# Design review: an antibody Fv against a cyclic nucleotide-binding domain-containing protein

Target, a cyclic nucleotide-binding domain-containing protein from unclassified Chloroflexota (residues unprefixed): MARDERVERLRKVNLFSACTEKQLEFIATRVEDLDFKAGKVLCEQGRSGGEFFIVLSGEAEVQRDGKVVDTIGEGDHFGEIALLDNGPRTATVTAKTPMRCLVLAPRQFQDVLHQNAEIAVHMLHDVTRRLRAATTPPKD

Starting Fv (heavy chain H: and light chain L:, each numbered sequentially): VH: QVQLQESGPGLVKPSQTLSLTCSFSGFSLDDYEYAVGWIRQPSGKGLEWLAHIKLFGYTRYNPSLKSRLTISKDTSKNQVSLKITSVTAADTAVYFCARLIYYNKKFDSWGQGTLVTVSS VL: DIQMTQSTSSLSASVGDRVTITCRASQSISGLLNWYQQKPGKAVKLLIYWTDNLQSGVPSRFSGSGSGTDYTLTISSLQQEDFATYFCQQGYSLALTFGQGTKLEIK

Structure prediction before any mutation:
């Protein structure tokens, strides 16, 4: 994918909606554009691994403790929790279809996070929403 | 309060383009959690999801109808539009717009629907 | 596409009866199954999401269960106002699909 196309796709990531053009250009030089076959495990709950993923095409299933907790597709992202706390993956993400992603290595993700407080605030909102979705709602 | 209201032509001739507008209040498509979708129901039949649209213009279309559908939004006006090209009698239905809670894939608030009839 | 089948198109019952409505998916949907109620002249109403979670404001007589491909909606004691058509919907595929509906008629 050309760098200009990467910038356009990054502009449509919710976490980066407050980024300046220069910041998006910086991120575009750090991402890798990768393809994954259906069935590929992109993140495995409990394993070390730090990549951040932005879905360009395809669908993935998100599991926690053997339970499906989400289905994600184009424009969604994942993998940020393990990067934020330097801990293990909190969920297993498996490709349901062939997928294409922009992938950001841990060091580059941390650099992006530290450059703009609004990015960190947007990420907190998204992480909180995913955390609520991963927690079984009280029945009472 | 979340409210959605459909607006459409009522009657459309075969081969023409059907245009629908959903006006909504109580939420915004500048929140990634929300999308607006279109669902239709032919008389005496079930519900058929057509498309939805969310923040940044991310769209999803019913694969069987994808070549005929275009969904778009105007976030500043809280409006979502659907176009269906080359209509036939099979497109006669009540058309609903509804708020999709994206992370739960649930339609938690619906408009009342608008009838569109395709007839000569 | 994941097809959703509601094998019973119409069901008659009396006030006070326990009623079950079934929905089968053409493949496993891993519990991502929602239920809706449609009454003539009213907006469609979400009842249950993710198999068994009751939507806010929905009476506790409604409940859901199921797994894999087979799901049910239960009304524990049918009320006059429960006359309606009920639809299931899967969200496991992002190409969302509904069942064809089950019309509940009160005798």
């Amino acid at each position: 994918m050309a760098r200009d196309e990467r910038v356009e796709r990054l502009r449509k990531v919710n976490l980066f909606s407050a980024c300046t053009e220069k910041q998006l250009e910086f991120i575009a030089t750090r991402v890798e554009d990768l393809d994954f076959k259906a069935g590929k495990v992109l993140c495995e709950q409990g394993r070390s691994g730090g990549e951040f993923f932005i879905v360009l095409s395809g669908e993935a299933e998100v599991q926690r403790d053997g339970k499906v907790v989400d289905t994600i597709g184009e424009g969604d992202h994942f993998g940020e929790i393990a990067l934020l706390d330097n801990g293990p993956r909190t969920a297993t993400v498996t490709a349901k279809t062939p997928m294409r992603c922009l992938v950001l290595a841990p060091r580059q993700f941390q650099d992006v996070l530290h450059q703009n407080a609004e990015i960190a605030v947007h990420m907190l909102h998204d992480v909180t929403r995913r955390l609520r979705a991963a927690t079984t709602p009280p029945k009472d | 309060q979340v409210q959605l209201q459909e607006s459409g032509p009522g009657l459309v001739k075969p081969s023409q383009t059907l245009s629908l507008t959903c006006s909504f209040s109580g939420f915004s498509l500048d929140d990634y959690e929300y999308a607006v979708g279109w669902i239709r129901q032919p008389s005496g039949k079930g519900l058929e999801w057509l498309a939805h649209i969310k923040l940044f213009g991310y769209t999803r279309y019913n694969p069987s109808l994808k070549s005929r559908l275009t969904i778009s939004k105007d976030t500043s006006k809280n409006q979502v539009s659907l176009k269906i090209t080359s209509v036939t009698a099979a497109d006669t239905a009540v058309y609903f717009c509804a708020r999709l809670i994206y992370y739960n894939k649930k339609f938690d608030s619906w408009g009342q629907g608008t009838l569109v009839t395709v007839s000569s | 596409d994941i097809q959703m089948t509601q094998s019973t198109s119409s069901l008659s019952a009396s006030v006070g009866d326990r009623v079950t409505i079934t929905c089968r998916a053409s493949q496993s949907i891993s519990g991502l199954l929602n239920w809706y109620q449609q009454k003539p002249g009213k907006a469609v109403k979400l009842l249950i999401y993710w198999t068994d979670n009751l939507q806010s404001g929905v009476p506790s007589r409604f409940s859901g269960s199921g797994s894999g491909t087979d799901y049910t909606l239960t009304i524990s004691s049918l009320q006059q106002e429960d006359f309606a058509t009920y639809f299931c919907q899967q969200g496991y595929s992002l190409a969302l699909t509904f069942g064809q509906g089950t019309k509940l008629e009160i005798k």

All structures and binding effects described here are computed predictions, not laboratory measurements.

Round 1. The starting design, our first template, takes H:tyrosine 58 to glutamine, L:tyrosine 49 to asparagine and L:serine 93 to arginine. The predicted verdict is an impaired binder, so the template stays. H:Tyr58 in CDR-H2 lies against Lys12, Glu74 and Gly75 and hydrogen-bonds to the Lys12 backbone, while framework L:Tyr49 and CDR-L3 L:Ser93 only graze the target. The variant cannot be placed reliably. Losing the H:Tyr58 ring is a plausible but unisolated cause.

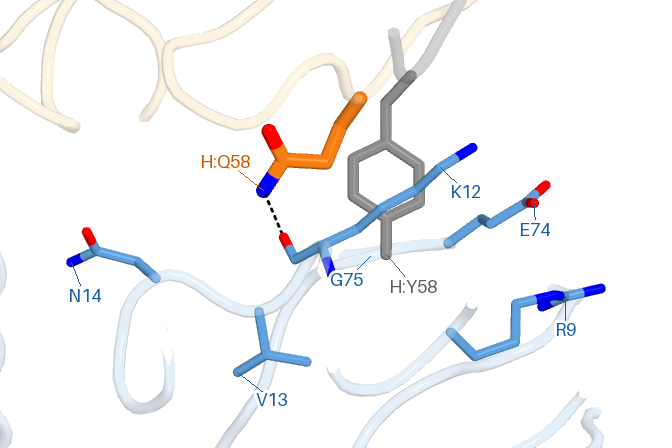
H:tyrosine 58 to glutamine near Lys12, Glu74 and Gly75, with the old side chain gray, the new one orange and target residues blue. Dashes in these pictures mark polar contacts in a single prediction; the description keeps to bonds found in a majority of the models.

Round 2. For H:phenylalanine 56 to glutamine with L:serine 93 to glutamine, the model expects binding to fall sharply. In the template, H:Phe56 in CDR-H2 covers Lys12, Val13, Asn14 and Ser17. The variant has no dependable bound arrangement. Flexible, polar glutamine probably replaces that aromatic surface poorly, though the light-chain substitution may contribute.

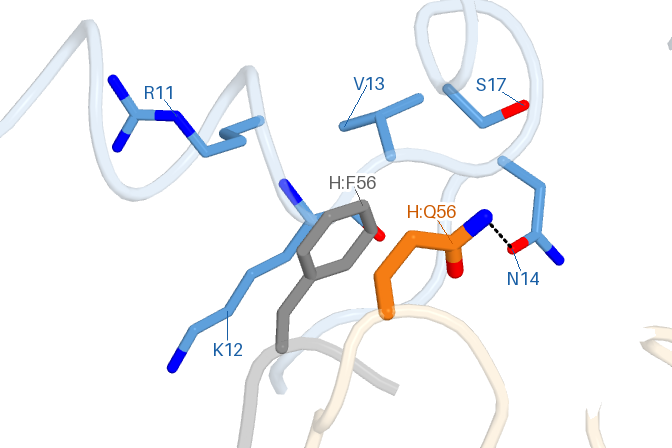
H:phenylalanine 56 to glutamine beside Lys12, Val13, Asn14 and Ser17.

Round 3. The H:asparagine 104 to arginine form is predicted to grip the target far less tightly. H:Asn104 in CDR-H3 has no lasting contact with the target, and the variant's placement is uncertain, so contacts do not explain the loss.

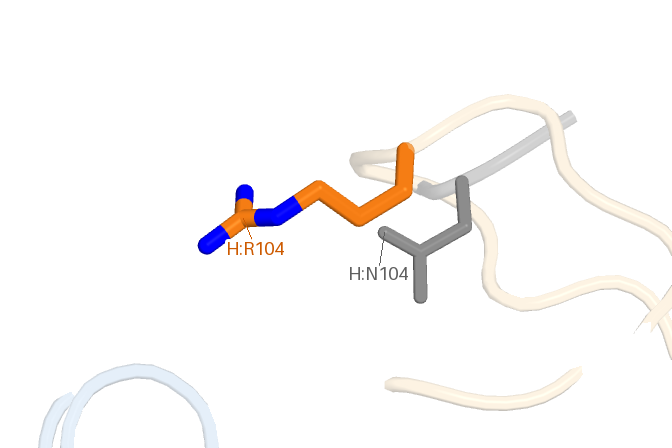
H:asparagine 104 to arginine, with no target residue near enough to draw.

Round 4. Bearing H:lysine 54 to arginine, H:tyrosine 103 to lysine and H:asparagine 104 to arginine, the Fv is predicted to bind more strongly and becomes the template. In CDR-H2, H:Arg54 turns a glancing contact with Asp76 into a salt bridge. In CDR-H3, H:Lys103 trades tyrosine's hydrogen bond to Asp126 for a salt bridge to Asp70. Pairing with these acidic strand residues apparently outweighs a lost bridge between H:Asp31 and Arg129. H:Arg104, unfavorable alone, is carried along without a steady partner.

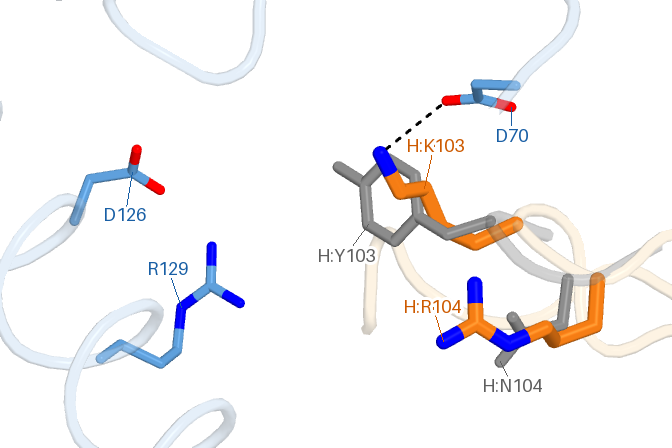
H:tyrosine 103 to lysine and H:asparagine 104 to arginine, with Asp70, Asp126 and Arg129.

Round 5. In the variant with H:lysine 103 to arginine, H:lysine 106 to tyrosine and L:leucine 33 to phenylalanine, modelled binding is weaker than in the template. H:Arg103 keeps the Asp70 bridge, and the other positions, in CDR-H3 and CDR-L1, have no stable target contact before or after. H:Tyr32 even gains contacts with Asp126 and Arg129, leaving the decline unexplained.

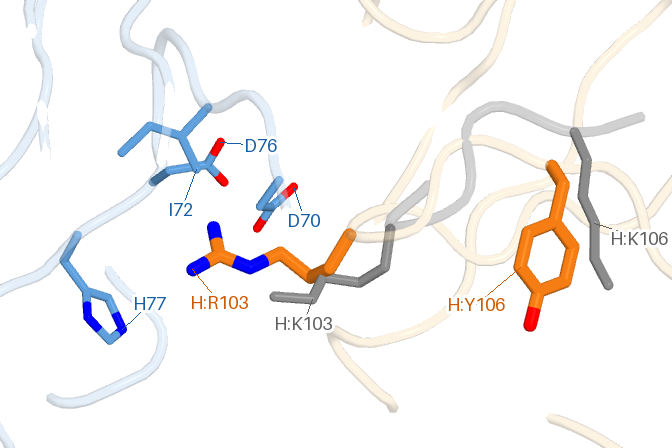
H:lysine 103 to arginine and H:lysine 106 to tyrosine, with Asp70, Ile72, Asp76 and His77.

Round 6. H:arginine 54 to lysine restores the original residue. The computed verdict is an impaired binder. Both side chains bridge to Asp76 here, so charge alone does not account for the preference. Arginine's broad guanidinium group may meet the carboxylate with better geometry.

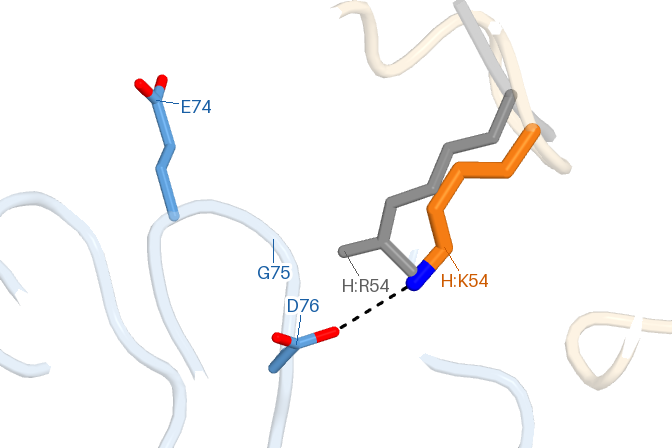
H:arginine 54 to lysine beside Glu74, Gly75 and Asp76.

Round 7. For H:leucine 55 to glutamine, the model expects binding to rise, and the substitution joins the template. Leucine at this CDR-H2 position only brushes Asn14, whereas glutamine hydrogen-bonds to it. An amide seems the better match for this polar loop residue.

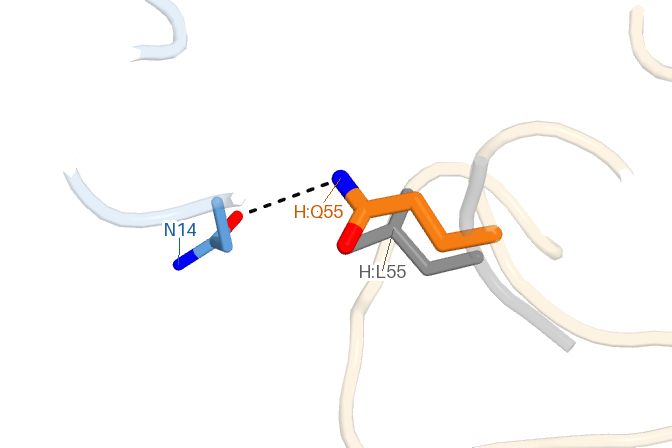
H:leucine 55 to glutamine beside Asn14.

Round 8. The form with H:glutamate 33 to arginine and H:lysine 106 to arginine is predicted to grip more tightly and becomes the template. H:Arg106 makes a salt bridge to Asp140, where lysine had no consistent partner. In CDR-H1, H:Arg33 merely swaps a faint contact with Arg129 for one with Ala133. Elsewhere, H:Arg104 gains hydrogen bonds with Val69 and Asp70, L:Leu32 settles against Asp70, and H:Arg54 loses a hydrogen bond to the Glu74 backbone. The new bridge may help seat CDR-H3, but this round does not separate the substitutions.

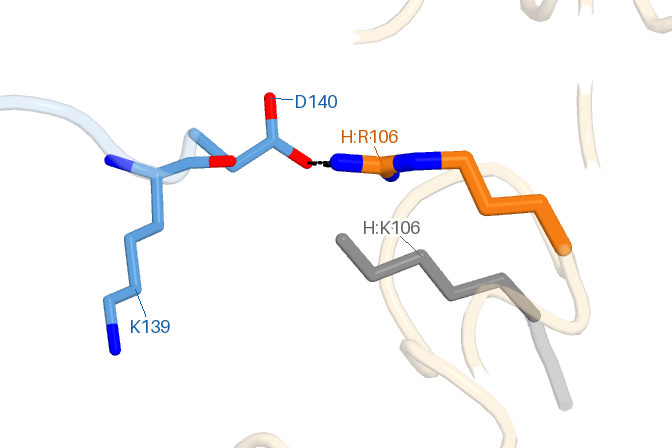
H:lysine 106 to arginine near Lys139 and Asp140.

Round 9. Bearing H:arginine 106 to glutamate, the Fv is expected to bind much less strongly. This position's bridge to Asp140 disappears, along with the contacts of H:Arg104 and L:Leu32 at Val69 and Asp70. Asp140 probably repels glutamate, and the wider losses suggest that H:Arg106 supports neighboring parts of the interface.

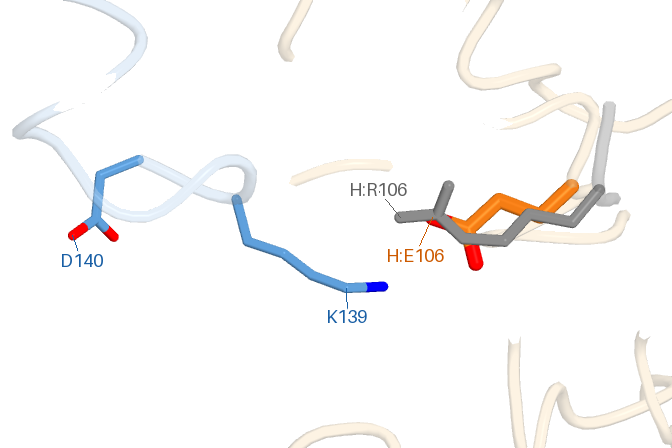
H:arginine 106 to glutamate near Lys139 and Asp140.

Round 10. In the H:arginine 104 to glutamine variant, predicted binding is about as strong as in the template, which is retained. Glutamine gives up a salt bridge that H:Arg104 also makes with Asp140, but still hydrogen-bonds to the Val69 backbone and, through its own backbone, to Asp70. The charge appears dispensable here, perhaps because H:Arg106 already engages Asp140.

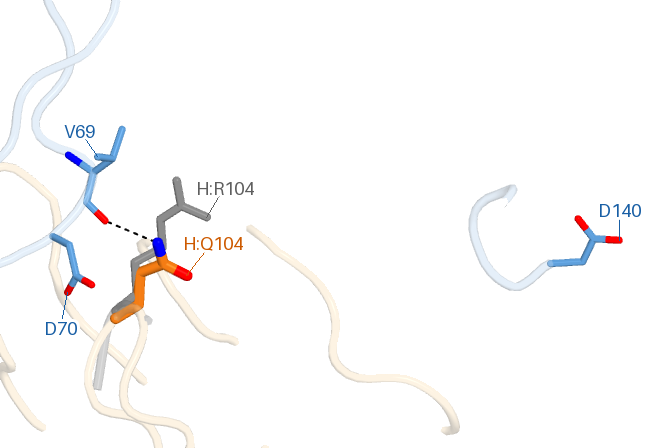
H:arginine 104 to glutamine with Val69, Asp70 and Asp140.

Round 11. This variant combines H:arginine 33 to valine, L:tyrosine 92 to tryptophan and L:serine 93 to arginine. The predicted verdict is a severely impaired binder. H:Val33 loses the faint Ala133 contact. In CDR-L3, L:Trp92 retains contacts with Val68, Thr71 and Lys96 but loses tyrosine's hydrogen bond and packing with Glu61. L:Arg93 bridges to Glu59, which serine only grazed, yet brings positive charge close to Lys96. That repulsion and the lost Glu61 contacts are both plausible causes.

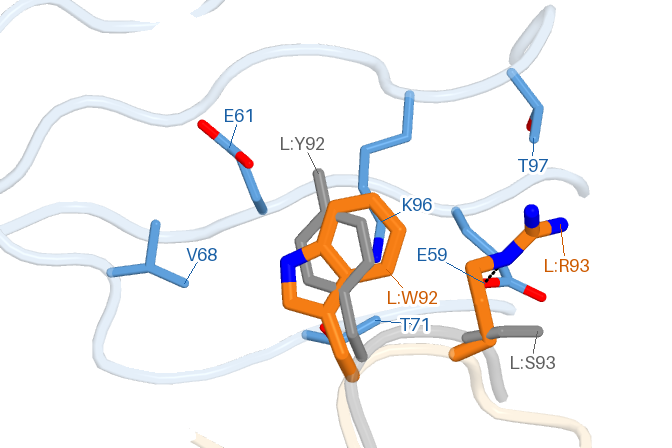
L:tyrosine 92 to tryptophan and L:serine 93 to arginine among Glu59, Glu61, Val68 and Lys96.

Round 12. For H:tyrosine 32 to proline with L:leucine 94 to aspartate, the model expects binding to fall steeply. In the template, H:Tyr32 rests against Arg130, and L:Leu94 against Glu59 and Thr71. No trustworthy complex emerges for the variant. Proline could distort CDR-H1, while aspartate would put a negative charge in CDR-L3 beside Glu59.

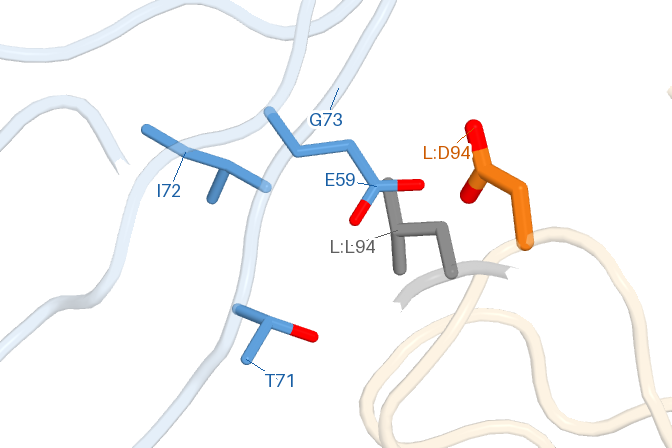
L:leucine 94 to aspartate near Glu59 and Thr71.

Round 13. The H:lysine 103 to asparagine form is predicted to grip less tightly. In this template lysine only skims Asp70 and Asp140, whereas asparagine hydrogen-bonds to Asp70. A positive charge near these acids may be worth more than a neutral hydrogen bond, even without a persistent salt bridge.

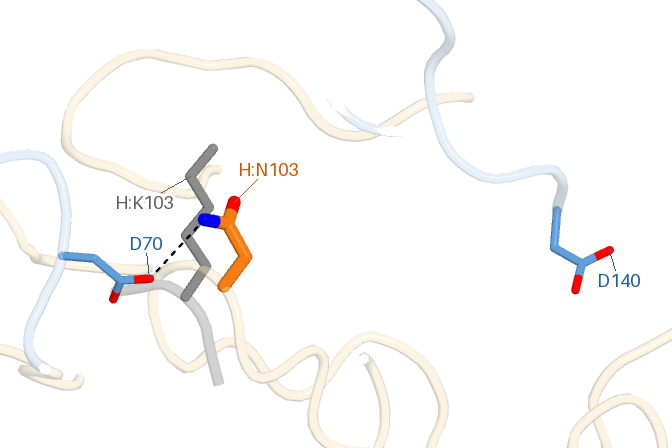
H:lysine 103 to asparagine with Asp70 and Asp140.

Round 14. Bearing H:phenylalanine 56 to tyrosine, H:arginine 60 to threonine and L:leucine 94 to serine, the Fv is predicted to bind far less strongly. H:Tyr56 stays against Lys12 and Asn14 but leaves Val13, and H:Gln55 loses its Asn14 hydrogen bond. H:Thr60 in CDR-H2 forfeits arginine's salt bridge to Glu59. L:Ser94 hydrogen-bonds to Glu59 but lacks leucine's packing. Any of these losses could matter, and new contacts from H:Arg54 to Glu74 and L:Tyr92 to Thr71 apparently do not compensate.

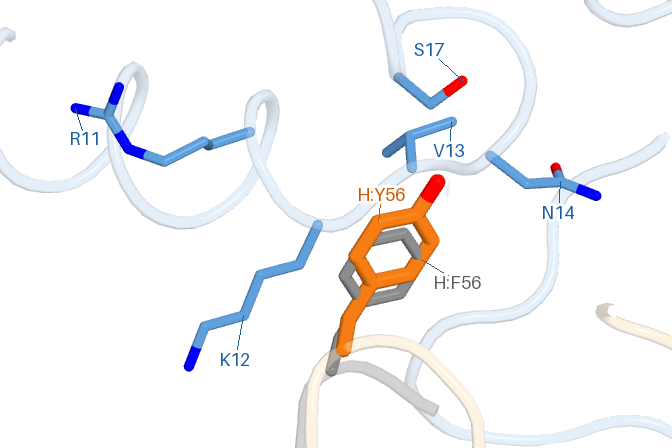
H:phenylalanine 56 to tyrosine beside Lys12, Val13 and Asn14.

Round 15. In the L:leucine 94 to tyrosine variant, computed binding is far weaker than in the template. Tyrosine preserves the Glu59 contacts but no longer rests on Thr71. Packing is also lost between H:Tyr102 and Asp76 and between L:Leu32 and Asp70, although H:Arg54 gains a hydrogen bond to the Glu74 backbone. The larger ring may shift how the Fv sits.

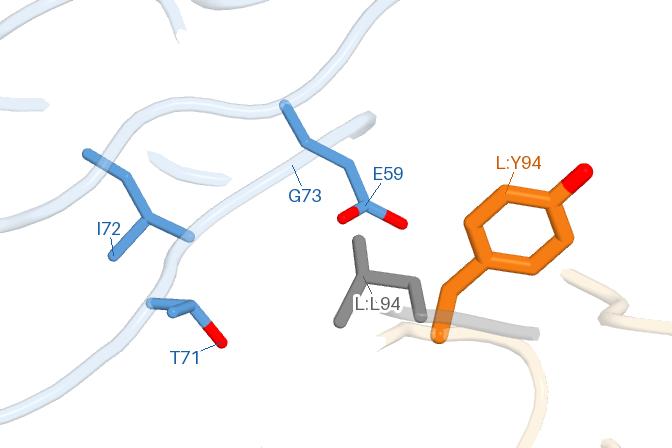
L:leucine 94 to tyrosine near Glu59, Thr71, Ile72 and Gly73.

The best design is the round 8 template, predicted to bind far better than the start. It carries H:Arg33, H:Arg54, H:Gln55, H:Lys103, H:Arg104 and H:Arg106, with the light chain unchanged.

Final sequence: VH: QVQLQESGPGLVKPSQTLSLTCSFSGFSLDDYRYAVGWIRQPSGKGLEWLAHIRQFGYTRYNPSLKSRLTISKDTSKNQVSLKITSVTAADTAVYFCARLIYKRKRFDSWGQGTLVTVSS VL: DIQMTQSTSSLSASVGDRVTITCRASQSISGLLNWYQQKPGKAVKLLIYWTDNLQSGVPSRFSGSGSGTDYTLTISSLQQEDFATYFCQQGYSLALTFGQGTKLEIK

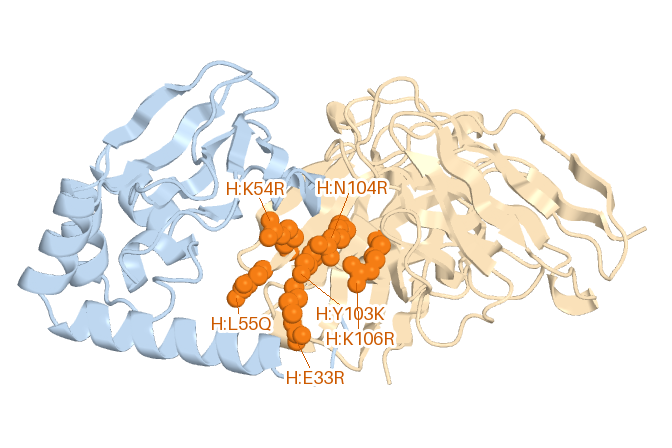
The whole final complex, with the target pale blue, the binder pale orange and side chains that differ from the start as orange spheres.

The predictions favor positive side chains facing the target's acids: H:Arg54 at Asp76, H:Arg106 at Asp140 and H:Lys103 near Asp70 and Asp140. They also favor the amide of H:Gln55 at Asn14, while glutamine serves about as well as H:Arg104. Beside Glu59 and Thr71, they prefer the moderate hydrophobic bulk of L:Leu94.

Combined substitutions suggest, less firmly, keeping the aromatic H:Phe56 and H:Tyr58 around Lys12, H:Tyr32 at Arg130, L:Tyr92 at Glu61 and the basic H:Arg60 at Glu59. H:Tyr102 at Asp76, H:Lys105 at Asp70, and L:Ser30, L:Leu32 and L:Trp50 along Lys67 to Asp70 also carry the modelled interface but remain untested. The predictions argue against an acid facing Asp140, tyrosine in place of L:Leu94 and, more tentatively, glutamine in place of the CDR-H2 aromatics.